# Reshaping a minibinder against diguanylate cyclase

The starting design is a 63-residue minibinder with two helices and three strands. Its target, diguanylate cyclase, makes the bacterial messenger cyclic di-GMP.

Target sequence: MFASTASMQSLLQSYFEEMQITPQPAANSNAPKPAAPASTVKITPPAPKPAAAPVKSDRENPSREHWPDEAKRLIETLTRQNRDLKAGVKILQERLAQTENLADSDVLTPTLNRRAFLREVHRAMADCRRYDQQACLVFLDLDGFKFINDTYGHAAGDQALIHVADLLLANTREGDSIGRLGGDEFAILLRHADLASAKVKAMKLEAELNIATFPHKNLFLKVGGSFGVRAFSGQKTAEAWVSEADAAMFLMKKSSR

Starting design: MSEKLRYVLRESREFLRKNPDGKLEITPVDDENFMLSAVARHQAPFVRLTREELEEFLREFSK

This is the structural model for those sequences.
Amino acid sequence: MFASTASMQSLLQSYFEEMQITPQPAANSNAPKPAAPASTVKITPPAPKPAAAPVKSDRENPSREHWPDEAKRLIETLTRQNRDLKAGVKILQERLAQTENLADSDVLTPTLNRRAFLREVHRAMADCRRYDQQACLVFLDLDGFKFINDTYGHAAGDQALIHVADLLLANTREGDSIGRLGGDEFAILLRHADLASAKVKAMKLEAELNIATFPHKNLFLKVGGSFGVRAFSGQKTAEAWVSEADAAMFLMKKSSR
Amino acid sequence: MSEKLRYVLRESREFLRKNPDGKLEITPVDDENFMLSAVARHQAPFVRLTREELEEFLREFSK
């Protein structure tokens, strides 16, 4: 097996094609095992493991004969370094996620982020089961959000999201929860609400959204919304109930997005 | 017929097919705007239609 500058996948593919003619390369003395973490983890590059295996043959010339063994050692070192870096990235990603989990707010709008909103939905579901209370989800998807981004730029889209979030907050009560679940999707948890009252509330929000404009540069823009309303009816998880509320929207969503 | 109205017609028929207790309701918002709601036991999605869109909806849906 002899390396080229091609990707690892290309090299393996070429090697397998040669295997139908000739097979794989030579000697290894140590096993590349994943090192178990020590009881105390310090962030240092791992030192090369001292070789306890027999010394390779005594080739005196660092010519072409040393290149395959040197390439194998370099590949093993880079593979281990890549694994260590990936593990470090994973640790940092986990710490970032934990820090974001402690922050309940969406990064752009003054609403709950997805995780915090789902937590409030879980709490409401428990209350509905325990105390026989009624609750509803109102799901909102912005009409023409992609058009705003494409026509007026992403700054206009961000202004639309902030505008919508502010409007929702101004028209809900302290006991209600509002979350942004993704790009142009918002959800509202209405505690102590049956389907009829939730529909009335959602229709008021729609009417307010249809009238209101928001400034962007020297323009006043408008964004509409498509609404789903779904009562708690014994759904097993918050994710299931949210998914049902999303699916209960009158279709304004295009299949292409 | 607009792409919006095609979707609204299709979804309205599908809603009534999936929900035997389902109803369509029309609520005026003002002289030019109406709410079409699809109401069933646990759900009540709705969409805004202009007067022109509602007139075309009623004509097509009644077929």

The structures and effects described here are unverified predictions from a model, not measurements.

The binder's third strand lies along a target strand, with backbone hydrogen bonds from binder Ala44 and loop residue His42 to target Val229 and Ala231. The binder's first helix rests on the target loop around Phe250, while binder Glu25 and Arg48 form salt bridges with target Lys199 and Glu206. Each step modifies the template, meaning the best design so far.

## Step 1: phenylalanine in place of Pro45

Pro45, in the third strand, rests against the target's Ala248, Met249 and Phe250. With phenylalanine here, the predicted hold on the target is tighter, and the variant becomes the template.

The new ring only grazes target Phe227 and Gly228, but binder Phe46 gains a backbone hydrogen bond with Phe227, and binder Tyr7 bonds to the backbone of target Met249. Proline lacks an amide hydrogen and restricts the backbone, so removing it may improve strand pairing enough to offset the packing lost elsewhere.

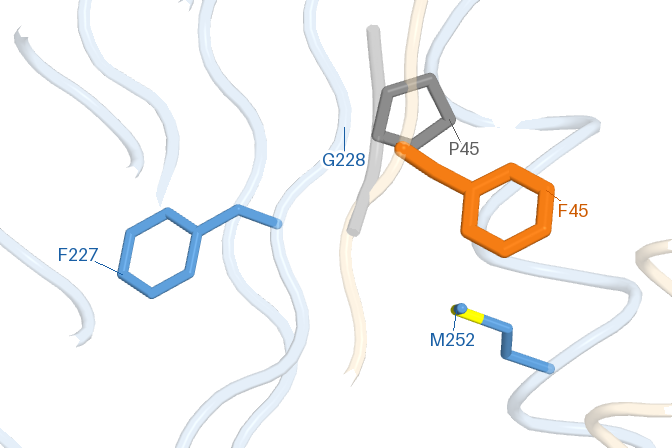
Phenylalanine (orange) in place of Pro45 (gray, from the old binder laid onto the new pose), with target Phe227, Gly228 and Met252 in blue. Dashes in these pictures mark polar contacts in a single prediction; the text counts only contacts that most of the models share.

## Step 2: glutamine in place of Glu11, valine in place of Ser37

Glu11, in the first helix, touches the target's Leu251; Ser37, in the second strand, has no lasting contact in this template. After both substitutions, the binder likely binds as before, and the template stays.

Gln11 lies against target Met249 and Phe250 and hydrogen-bonds to the Met249 backbone, while Val37 finds no partner. The new bond may merely replace one with water.

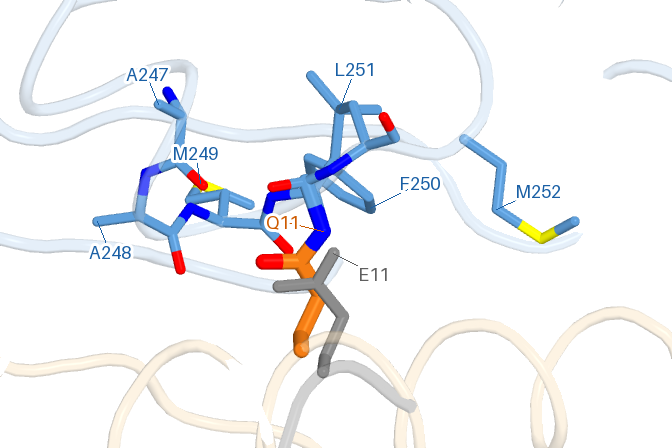
Glutamine in place of Glu11, beside the target stretch from Ala247 to Met252.

## Step 3: tyrosine in place of Leu24, leucine in place of Ala40

Leu24, in the first strand, meets the target's Ile21, and Ala40, in the second, brushes its Leu195. This variant is predicted to bind less strongly than the template and is dropped.

The model cannot place it reliably. Either larger side chain could crowd the fold or the interface.

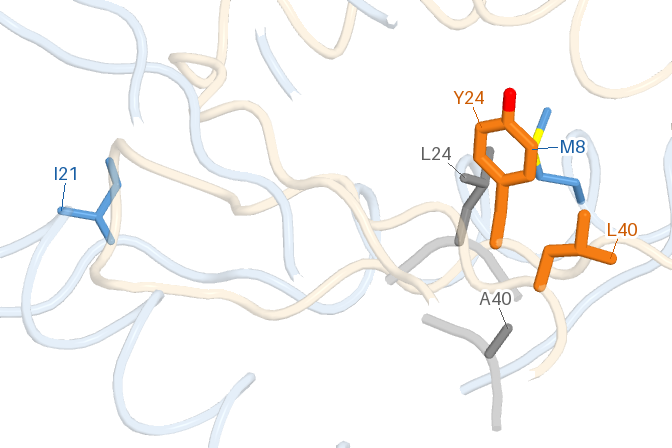
Tyrosine in place of Leu24 and leucine in place of Ala40, with target Met8 and Ile21.

## Step 4: alanine in place of Val29

Val29, in the first strand, makes no consistent target contact. With alanine, the computed hold is neither tighter nor looser, so the template stays.

Ala29 also sits clear of the target, which probably explains the tolerance. Binder Tyr7 loses its hydrogen bond without evident cost.

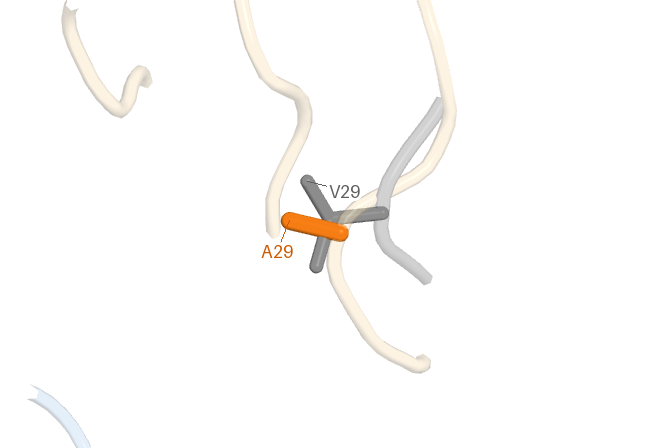
Alanine in place of Val29, with no target residue close enough to draw.

## Step 5: serine in place of Glu25

In the template, first-strand Glu25 lies against the target's Gln24. After the change to serine, the binder is expected to bind more loosely, and the substitution is discarded.

Ser25 keeps no stable contact, suggesting that glutamate's reach or charge matters. The Tyr7 bond also goes, but step 4 makes that a weak explanation.

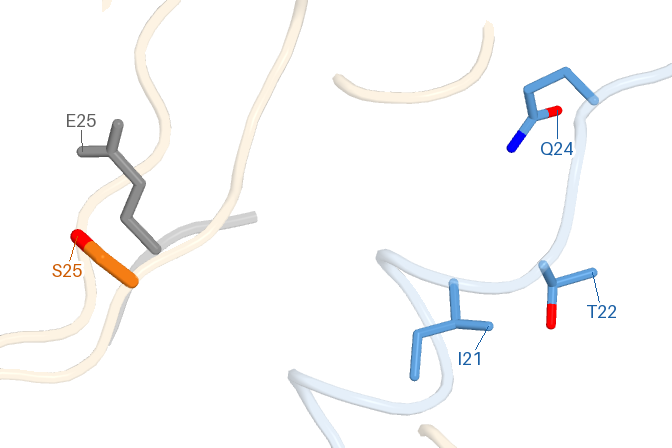
Serine in place of Glu25, near target Ile21, Thr22 and Gln24.

## Step 6: arginine in place of His42

Loop residue His42 pairs its backbone with the target's Ala231 and touches Ser233. The arginine variant seems, in the model, to bind less strongly than the template and is set aside.

Arg42 keeps both interactions and adds a hydrogen bond to the backbone of target Phe232, while the Tyr7 bond disappears. These contacts do not clearly explain the decline.

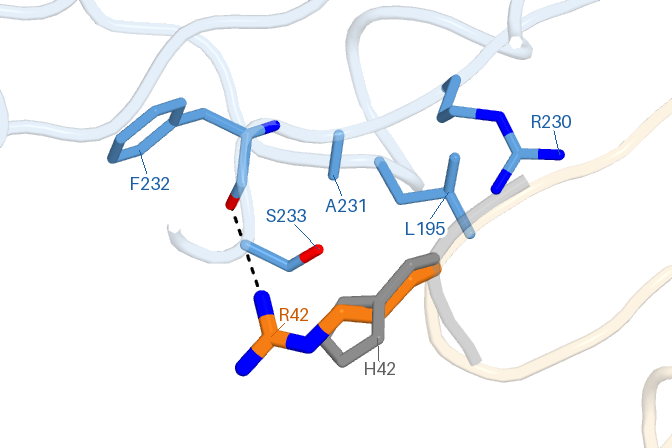
Arginine in place of His42, with target Leu195 and Arg230 to Ser233.

## Step 7: tryptophan in place of His42, glutamate in place of Phe46

His42 adjoins the target's Ala231 and Ser233. Third-strand Phe46 nestles against target Ala202, Met203 and Phe227, also pairing its backbone with Phe227. The predicted hold with both substitutions is far looser, and neither is kept.

No dependable binding arrangement emerges. Putting a carboxylate into a nonpolar patch near target Glu206 is a plausible cause, though the bulky tryptophan may contribute.

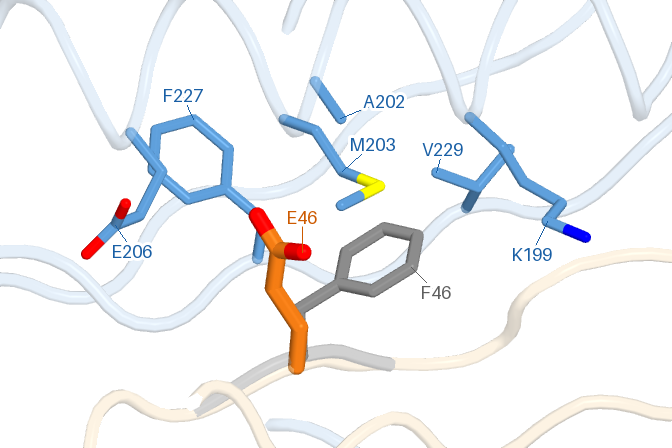
Glutamate in place of Phe46, laid onto the earlier pose among target Lys199, Ala202, Met203, Glu206, Phe227 and Val229.

## Step 8: isoleucine in place of Leu54, valine in place of Leu58

In the second helix, Leu54 skims the target's Leu12, while Leu58 leans on its Leu12 and Tyr15. After these substitutions, binding is likely about the same, and the template stays.

The binder shifts position, Ile54 loses touch with the target, and Val58 retains only Leu12. This patch appears to tolerate some variation in hydrophobic shape.

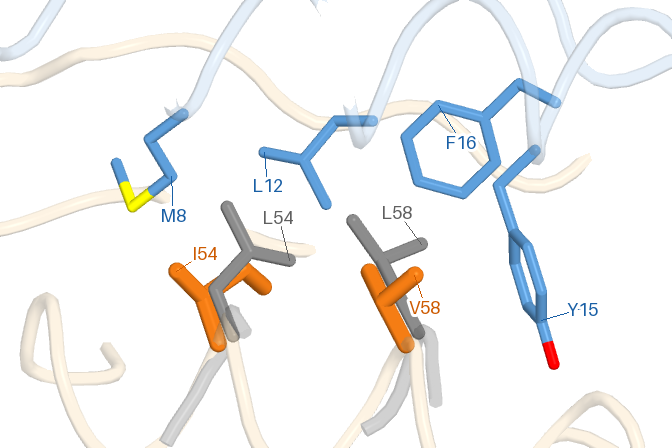
Isoleucine in place of Leu54 and valine in place of Leu58, with target Met8, Leu12, Tyr15 and Phe16.

## Step 9: leucine in place of Glu14, phenylalanine in place of Arg41

First-helix Glu14 has no regular target partner, and loop residue Arg41 just reaches the target's Leu195. The variant is modelled as binding less strongly than the template and is dropped.

Contacts at both positions are essentially unchanged, leaving the result unexplained. Trading charges for hydrophobic groups that gain no packing may be unfavorable.

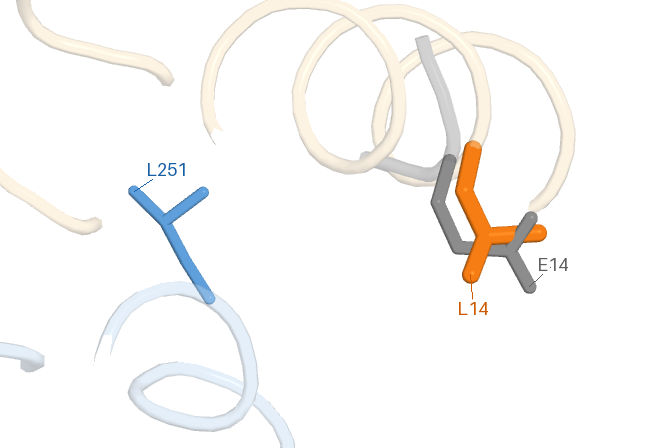
Leucine in place of Glu14, with target Leu251.

## Step 10: leucine in place of Arg41

Arg41, with its faint contact to the target's Leu195, now changes alone. The computed hold is neither tighter nor looser, and the template stays.

Leu41 touches Leu195 just as lightly, so the charge seems dispensable. Step 9's decline could still come from either the aromatic ring or Leu14.

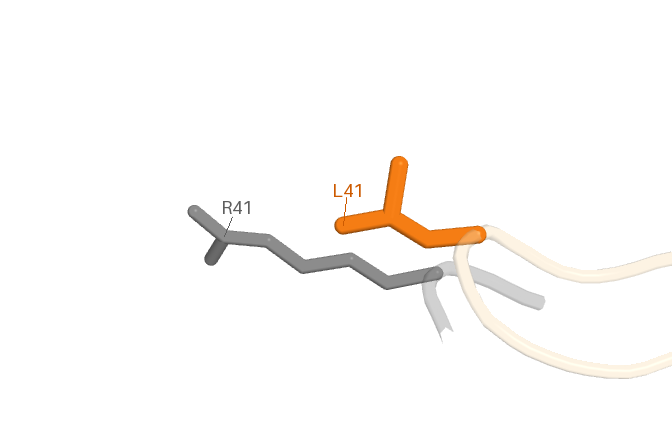
Leucine in place of Arg41, with no target residue near enough to show.

## Step 11: glutamate in place of Arg10

Arg10, in the first helix, hydrogen-bonds to the backbone of the target's Leu251. After the charge reversal, the binder likely binds as before, so the template stays.

Glu10 has no lasting contact and the Tyr7 bond is lost, while binder Val47 gains packing against target Phe250. Either the lost bonds contribute little or the packing compensates.

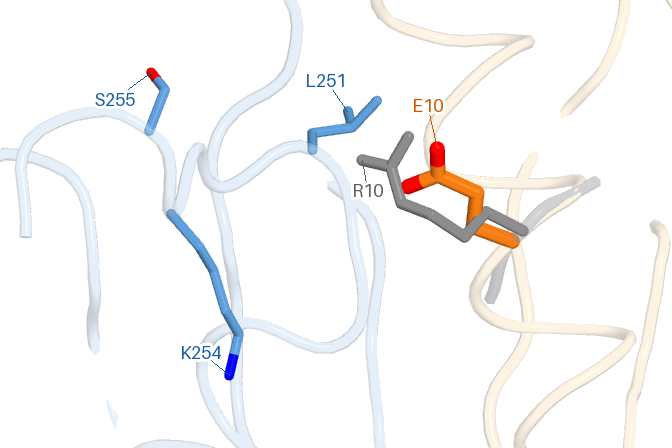
Glutamate in place of Arg10, near target Leu251, Lys254 and Ser255.

## Step 12: alanine in place of Arg48

Third-strand Arg48 forms a salt bridge with the target's Glu206 and a hydrogen bond with Asn210. The alanine variant is predicted to bind far less strongly than the template and is discarded.

Its placement becomes uncertain. A methyl group can supply neither interaction, which suggests that arginine anchors this end of the strand.

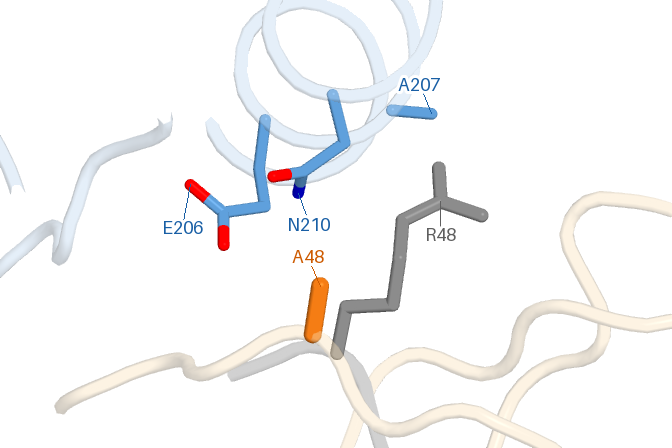
Alanine in place of Arg48, with target Glu206, Ala207 and Asn210.

## Step 13: valine in place of Glu25

Glu25, which touches the target's Gln24, is substituted again. With valine, the predicted hold is looser, and the template stays.

The model finds no convincing placement. Serine and valine differ in polarity, but both are short and uncharged, pointing again to glutamate's length or charge.

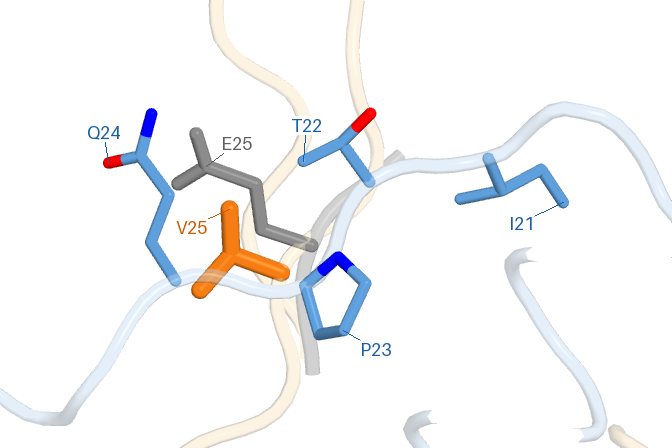
Valine in place of Glu25, beside target Ile21 to Gln24.

## Step 14: valine in place of Thr27, phenylalanine in place of Met35

First-strand Thr27 contacts the target's Gln24, and second-strand Met35 contacts its Glu206. After both substitutions, the binder is expected to bind far more tightly, and this variant becomes the template.

Val27 and Phe35 both settle against target Met203, with Phe35 still touching Glu206. The first helix gains packing on target Phe250 and Met252, although binder Phe46 loses its backbone bond. Covering Met203 with nonpolar groups plausibly drives the gain, but neither substitution is tested alone.

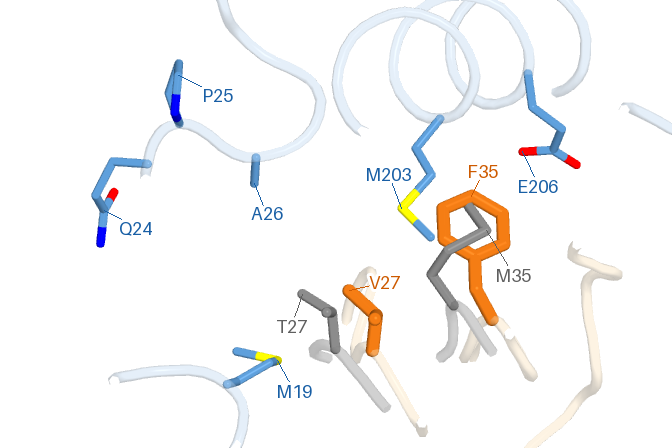
Valine in place of Thr27 and phenylalanine in place of Met35, with target residues including Gln24, Met203 and Glu206.

## Step 15: arginine in place of Gln43

Third-strand Gln43 lies against the target's Arg230. The arginine variant appears in the model to bind far less strongly than the template and is dropped.

Arg43 leaves Arg230 and only grazes target Leu195, Val229, Glu244 and Asp246. Binder Tyr7 loses its bonds to the Met249 and Leu251 backbone, and new contacts with target Lys199 and Phe227 evidently fail to compensate. Repulsion between the arginines may be responsible.

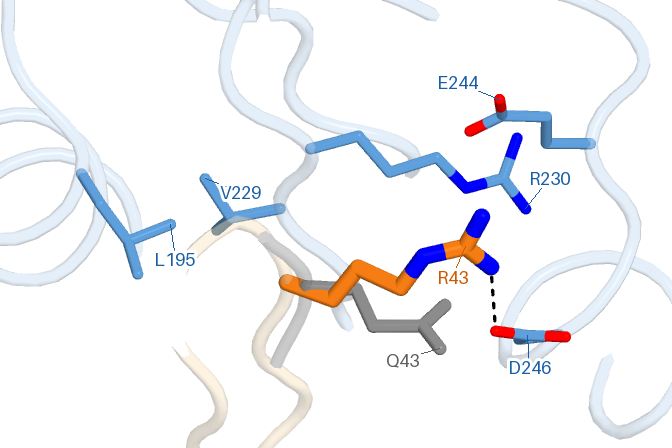
Arginine in place of Gln43, among target Leu195, Val229, Arg230, Glu244 and Asp246.

## What this target wants from a binder

The best design comes from step 14 and carries Val27, Phe35 and Phe45. Its interface is confidently modelled, and its predicted binding is far stronger than the starting design's.

Final design: MSEKLRYVLRESREFLRKNPDGKLEIVPVDDENFFLSAVARHQAFFVRLTREELEEFLREFSK

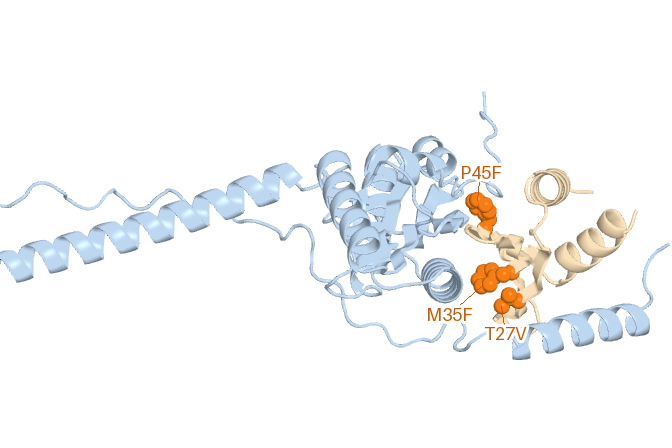
The final complex, with the target pale blue, the binder pale orange and the changed side chains as orange spheres.

The predictions favor a binder that pairs its backbone with target Val229 and Ala231 and has phenylalanine rather than proline at position 45. They favor nonpolar cover over target Met203, supplied by binder Val27, Phe35 and Phe46, and over target Phe250, supplied by binder Tyr7, Val8, Phe45 and Val47.

Among the binder's polar residues, they favor Arg48 opposite target Glu206, neutral Gln43 beside target Arg230, and Glu25, which forms a salt bridge with target Lys199 in the final model. Binder positions 10, 29, 54 and 58 tolerate the substitutions tried.

The predictions argue against short, uncharged side chains at binder positions 25 and 48, arginine at 42 or 43 and, less certainly, an acid at 46 or extra bulk at 24 and 40. An added hydrogen bond alone is no assurance of tighter predicted binding.